# Tuning a minibinder against a ubiquitin-like domain

The starting design is a 94-residue minibinder that lays a short strand along the edge of its target, a ubiquitin-like domain-containing protein from Lactobacillaceae.

Target sequence: MIVEERWIRLELIYQKQSLDLKIRRQMTVAQLDQRLKPLLRQQFGIQTAFQLRLWQRSQKFEGSIGDLAIGDGERLIVELVAN

Starting design: SASLKEKVDVLRSILKQIAENPNIVAYPNAEEKAMNEIAKIGGVKSGEELINLMIELLSKKEAKEFADLVGKIKTEEDLKKLVEKLMKVLKEKQ

The two are predicted to dock like this:
């Protein structure tokens, strides 16, 4: 077992609403997206597809979260996906 | 302090997430208080550490079984007994 930070705190921002979330560092962005669907429906009223974007950073929020250079308190913008 | 309902709800949610995939566990920070109170019942230093133990040591089948048992809790005493049973299983596996 590697002794390192196992949890990361993220702030999800949708319009003027926010949600402070704790997640396992080992998950992928795809896994996070799936876990977030019911939570964002309940908290933000989002019932359509969405994507997450790092706030004010050009780095794409994709792949393994542990491989991204992000720390506690990182802000993510929730964007609705247009068809 | 957290209500019985808050503690039952968060514990059940975490166990169900572990039963589905222990690598995909997430919860709102606002629920940390309830998890810390559950951890205190079990003699664990924090809710995060209790969740770490559950992720590392419970099989998916065990997590599902405990989630079902948590769903039947009606009283604080029921919760205490369930947490004690959970800790017994975790200690056997350490």

Binder residues 25 to 29 run beside target residues 20 to 24, joined by backbone hydrogen bonds. The preceding loop leans against the target's helix, while the binder's third helix meets target Trp7 and nearby basic residues. Below, residues belong to the binder unless marked as the target's.

Every structure and outcome here is a model's prediction, untested by experiment.

## p.Asn23Asp and p.Ala26Ile

Q: Would swapping in p.Asn23Asp and p.Ala26Ile upgrade binding?

A: Yes, a predicted upgrade, and this mutant becomes the current lead. Ala26 rested only on target Ile23, whereas Ile26 also reaches target Leu21, Met27 and Arg35. Loop residue 23 stays peripheral, so fuller hydrophobic packing from the strand is the likelier explanation.

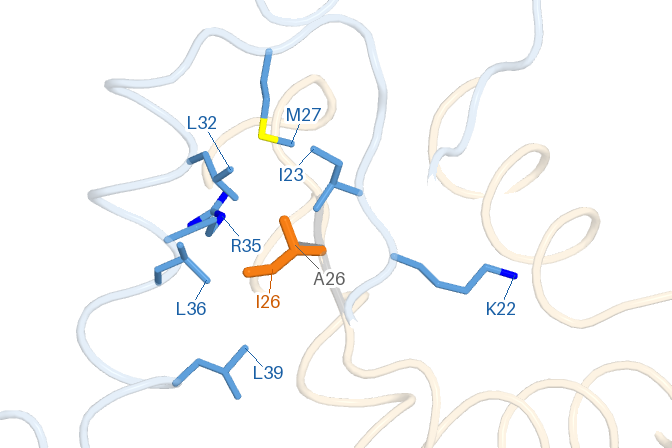
p.Ala26Ile near target Ile23, Met27 and Arg35, with the old side chain gray, the new one orange and target residues blue. Here and below, any dashes link polar atoms that lie close in one sampled model; the text counts only contacts that most of the models share.

## p.Glu20Ile and p.Asp23Glu

Q: Should I prioritize p.Glu20Ile with p.Asp23Glu?

A: No, predicted binding falls. In the first helix, Ile20 cannot replace Glu20's salt bridge to target Arg35, and Gln17's hydrogen bonds to that arginine disappear too. Pro28 also leaves target Leu39. Residue 23 still only grazes the surface, which points toward the lost charge pair.

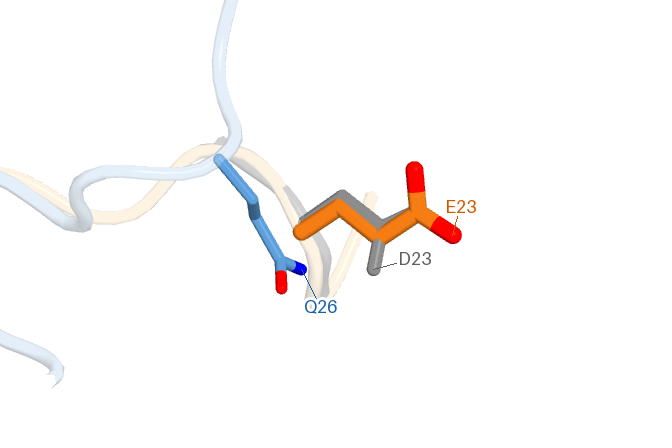
p.Asp23Glu beside target Gln26.

## p.Glu20Ala and p.Tyr27Arg

Q: After p.Glu20Ala and p.Tyr27Arg, how well does this binder bind?

A: Far less well, the model predicts, and it cannot place the mutant reliably. Glu20 paired with target Arg35, and Tyr27 lay against target Trp7 and Lys22. Losing the acid or bringing a positive charge near that lysine could each hurt.

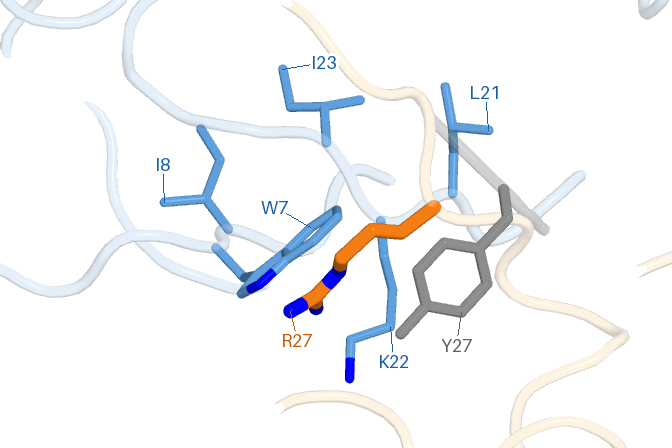
p.Tyr27Arg overlaid on the current lead's pose, near target Trp7 and Lys22.

## p.Ile26Asn and p.Tyr27Glu

Q: Is the p.Ile26Asn, p.Tyr27Glu mutant affinity-enhancing, affinity-reducing or neutral?

A: Strongly affinity-reducing in the prediction, with no trustworthy bound arrangement. Ile26 and Tyr27 packed against the target on opposite faces of the strand. Smaller, polar replacements probably give up that packing, though their individual effects are unknown.

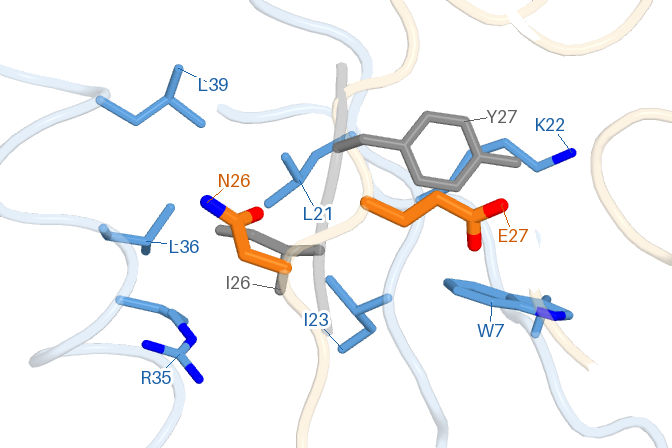
p.Ile26Asn and p.Tyr27Glu overlaid on the current lead's pose, near target Trp7, Lys22 and Ile23.

## p.Asn29Thr and p.Glu48Ala

Q: Are p.Asn29Thr and p.Glu48Ala beneficial for engaging the target?

A: No, they are predicted to be detrimental. Thr29 keeps the backbone bond to target Asp20 and trades contact with target Lys22 for target Arg9 and Leu21. In the third helix, Ala48 gives up Glu48's salt bridge to target Lys22 and most contact with target Trp7, plausibly the greater cost.

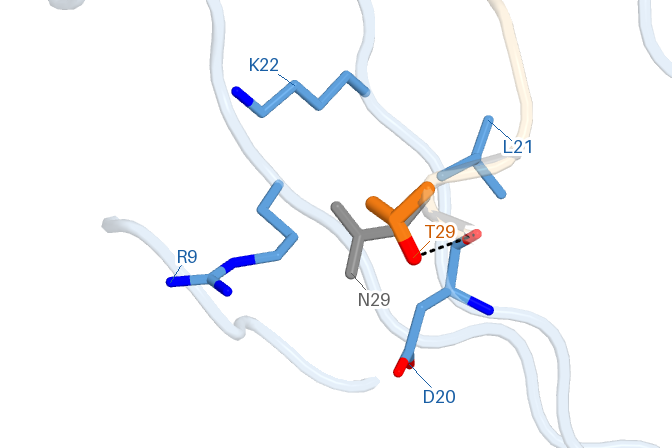
p.Asn29Thr among target Arg9, Asp20, Leu21 and Lys22.

## p.Asn21Asp, p.Pro28Thr and p.Asn52Asp

Q: Suppose we introduce p.Asn21Asp, p.Pro28Thr and p.Asn52Asp. Is that an upgrade?

A: Yes, a computed upgrade, and all three carry forward into the current lead. Thr28, a good strand former, keeps proline's contact with target Leu39 and adds target Leu19. Asp21 only brushes target Arg35, while Asp52 retains a hydrogen bond to target Trp7 but loses the one to target Arg24. Extra negative charge may suit this basic surface, but no mutation can be credited alone.

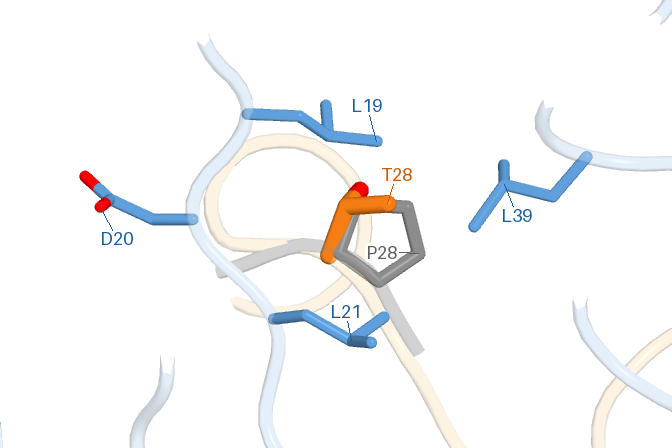
p.Pro28Thr near target Leu19 and Leu39.

## p.Ile24Ser

Q: Does p.Ile24Ser deserve priority?

A: Yes, predicted binding rises, making this the current lead. In the loop, Ser24 still touches target Met27 and Gln31 and keeps the backbone bond to target Arg35. Its hydroxyl now bonds to that arginine, where isoleucine merely packed, and Asp21 gains a hydrogen bond to target Gln31. This spot seems to reward a small polar group.

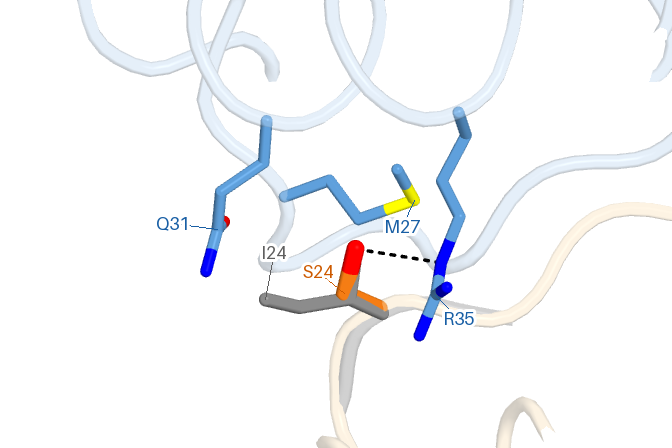
p.Ile24Ser beside target Met27, Gln31 and Arg35.

## p.Tyr27Trp and p.Glu32Arg

Q: How does binding fare after p.Tyr27Trp and p.Glu32Arg?

A: The model expects it to weaken. Trp27 preserves tyrosine's contacts with target Trp7 and Lys22. In the second helix, however, Arg32 replaces a salt bridge to target Lys22 with a like charge, making repulsion the main suspect.

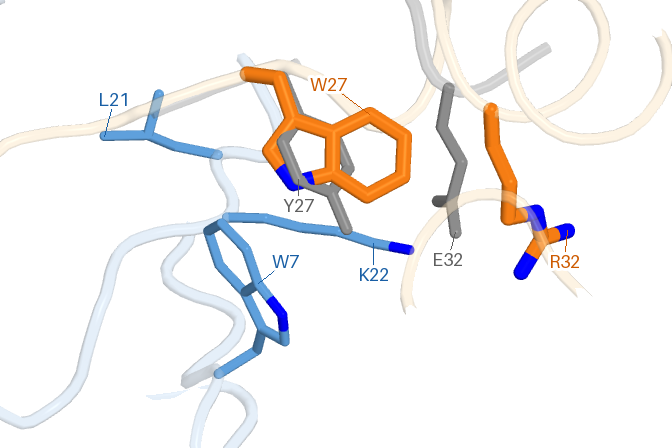
p.Tyr27Trp and p.Glu32Arg near target Trp7 and Lys22.

## p.Ser24Ile and p.Thr28Asp

Q: How would you classify p.Ser24Ile with p.Thr28Asp?

A: Sharply affinity-reducing, by prediction. Ile24 removes the hydroxyl's bond to target Arg35. Asp28 loses target Leu39 and leaves a charge against target Leu19, probably a poor match. Nearby hydrogen bonds also vanish, including the backbone link from Asn29 to target Asp20.

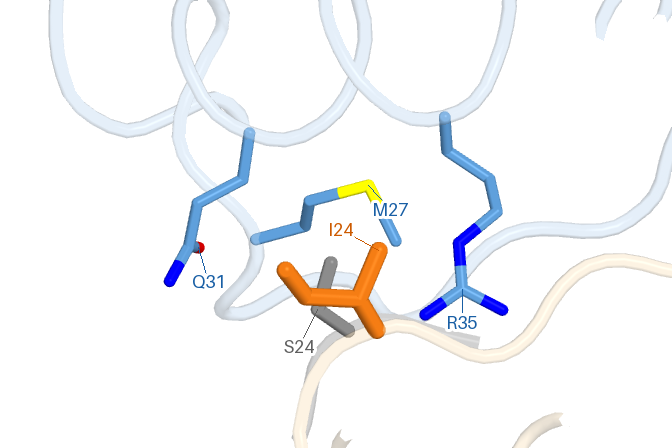
p.Ser24Ile beside target Met27, Gln31 and Arg35.

## p.Ser24Pro

Q: Can p.Ser24Pro be regarded as beneficial?

A: No, it is modelled as highly detrimental. Like isoleucine, proline packs against target Arg35 without a side-chain hydrogen bond, and Asp21 loses its bond to target Gln31. Val25 and Ile55 also slip off target Trp7, suggesting that the rigid ring disturbs the fit beyond the loop.

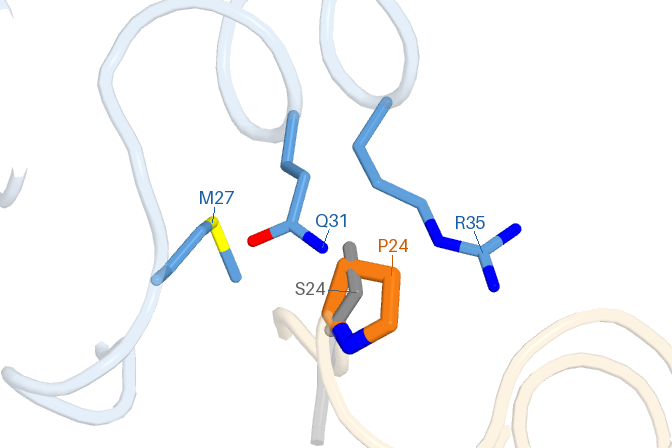
p.Ser24Pro beside target Met27, Gln31 and Arg35.

## p.Ile26Leu and p.Thr28Gly

Q: Would p.Ile26Leu plus p.Thr28Gly be an upgrade?

A: No, a large predicted downgrade. Leu26 misses target Leu21 and Met27, Gly28 abandons target Leu19 and Leu39, and Asn29 loses its backbone bond to target Asp20. Both mutations remove beta-branched side chains, which favor strands, so packing and backbone shape may suffer together.

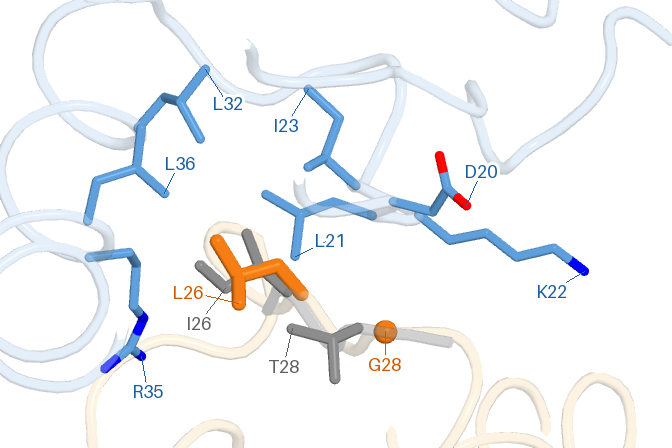
p.Ile26Leu and p.Thr28Gly near target Leu21, Ile23 and Arg35.

## p.Pro22Asn and p.Asp23Glu

Q: Should p.Pro22Asn with p.Asp23Glu be a priority?

A: No particular reason: predicted binding is about unchanged, and the current lead stays. Residue 22 only skims target Arg24 either way. Glu23 drops the hydrogen bond that Asp23 now makes to target Gln26, apparently at little cost.

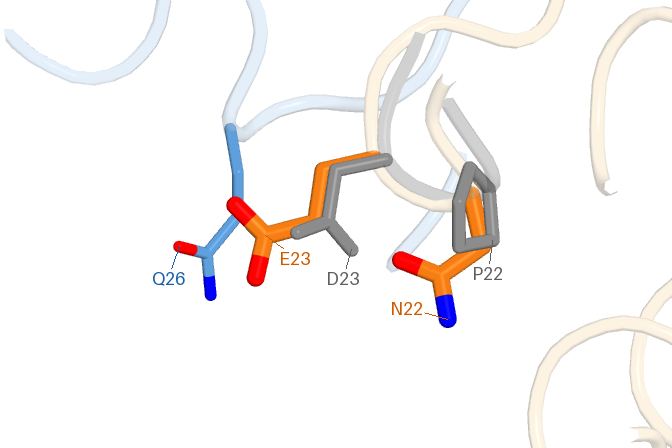
p.Pro22Asn and p.Asp23Glu near target Gln26.

## p.Asp23Ser, p.Ser24Ile and p.Asp52Asn

Q: What happens to binding after p.Asp23Ser, p.Ser24Ile and p.Asp52Asn?

A: It is expected to decline. Ser23 touches target Gln26 without bonding, and Ile24 again lacks the side-chain bond to target Arg35. Asn52 still bonds to target Trp7 but forfeits the salt bridges that Asp52 makes to target Arg6 and Arg24 in the current lead. Either of these last two mutations could explain the drop.

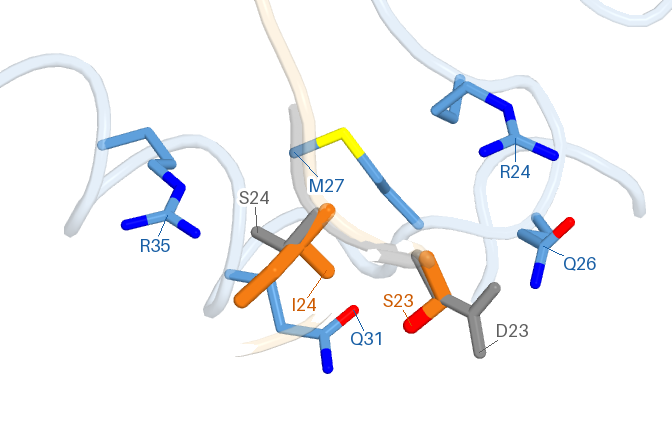
p.Asp23Ser and p.Ser24Ile near target Gln26, Gln31 and Arg35.

## p.Glu20Val and p.Ile55Gln

Q: Do p.Glu20Val and p.Ile55Gln enhance affinity, reduce it or leave it alone?

A: They greatly reduce predicted affinity. Val20 loses the salt bridge to target Arg35 and finds no lasting replacement. In the third helix, Gln55 gains a hydrogen bond to target Arg24 but leaves target Trp7. That bond apparently cannot offset the combined losses.

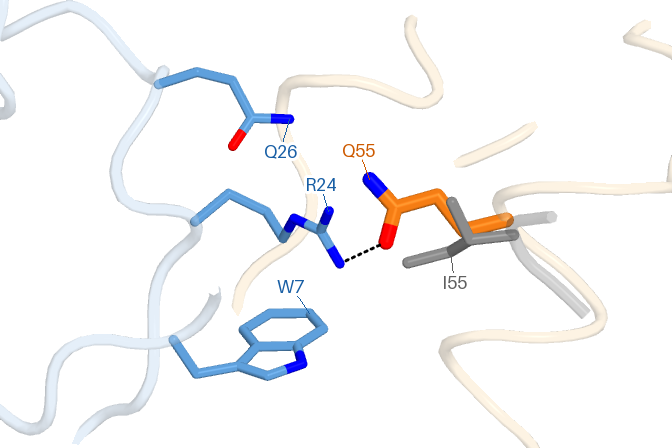
p.Ile55Gln near target Trp7, Arg24 and Gln26.

## p.Asp23Leu and p.Val25Tyr

Q: Do p.Asp23Leu and p.Val25Tyr help engage the target?

A: No, they are computed to be very detrimental. Leu23 trades the bond to target Gln26 for packing there and on target Arg24. Tyr25 loses valine's fit against target Trp7 and its backbone bond to target Arg24, while Gln17 leaves target Arg35. The ring is probably too bulky for this strand position.

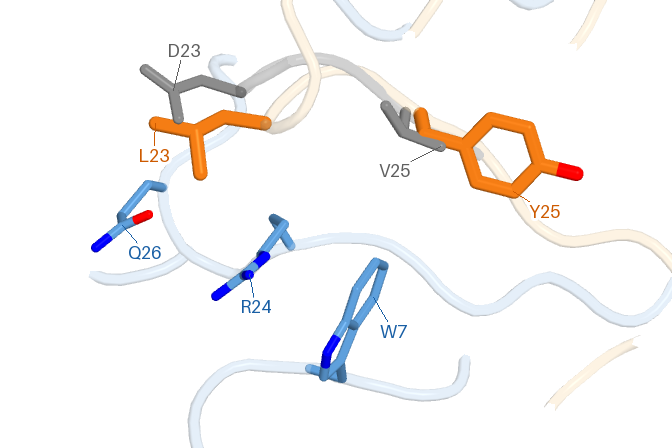
p.Asp23Leu and p.Val25Tyr near target Trp7, Arg24 and Gln26.

## p.Pro22Asp and p.Asp23Ser

Q: Is swapping in p.Pro22Asp and p.Asp23Ser an upgrade?

A: More of a wash in the prediction, so the current lead remains. Asp22, like proline, hardly meets target Arg24. Ser23 stays against target Gln26 but hydrogen-bonds to target Gln31 instead, again suggesting a tolerant stretch of loop.

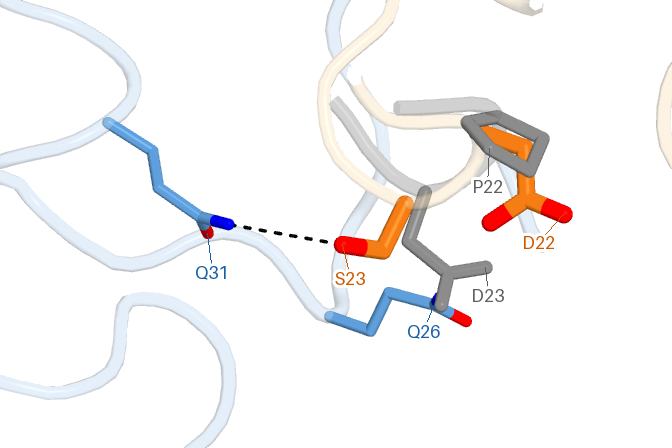
p.Pro22Asp and p.Asp23Ser near target Gln26 and Gln31.

## The resulting design

The best design overall carries p.Asn21Asp, p.Asn23Asp, p.Ile24Ser, p.Ala26Ile, p.Pro28Thr and p.Asn52Asp. It is predicted to bind far better than the start, with a confidently modelled interface.

Final sequence: SASLKEKVDVLRSILKQIAEDPDSVIYTNAEEKAMNEIAKIGGVKSGEELIDLMIELLSKKEAKEFADLVGKIKTEEDLKKLVEKLMKVLKEKQ

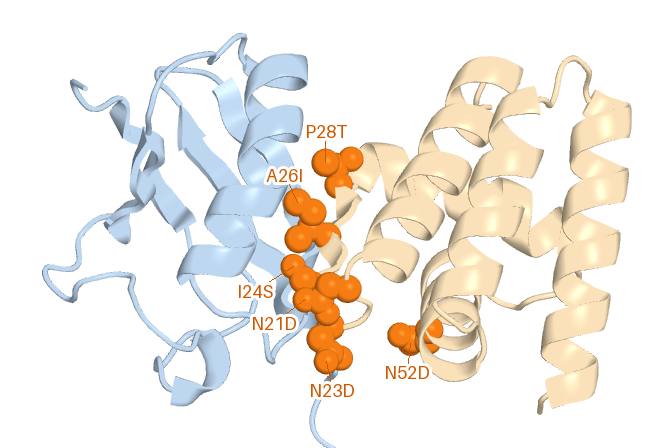
The whole final complex, with the target pale blue, the binder pale orange and side chains that differ from the start as orange spheres.

## What this target wants

The predictions favor a well-paired strand: compact Val25 and aromatic Tyr27 against target Trp7, with beta-branched Ile26 and Thr28 on the hydrophobic patch opposite. Ile51 and Ile55 add nonpolar cover for that tryptophan.

Around this core, they favor acids facing positive charges: Glu20 for target Arg35, Glu32 and Glu48 for target Lys22, and Asp52 for target Arg6 and Arg24. Position 24 does best with serine's small hydrogen-bonding side chain, while positions 22 and 23 tolerate several polar replacements.

Since most mutations came in combinations, individual preferences remain inferences. On that basis, the predictions argue against removing those acids, placing positive charge near target Lys22, adding bulk at 25, putting charge or glycine in the strand, and using isoleucine or proline at 24.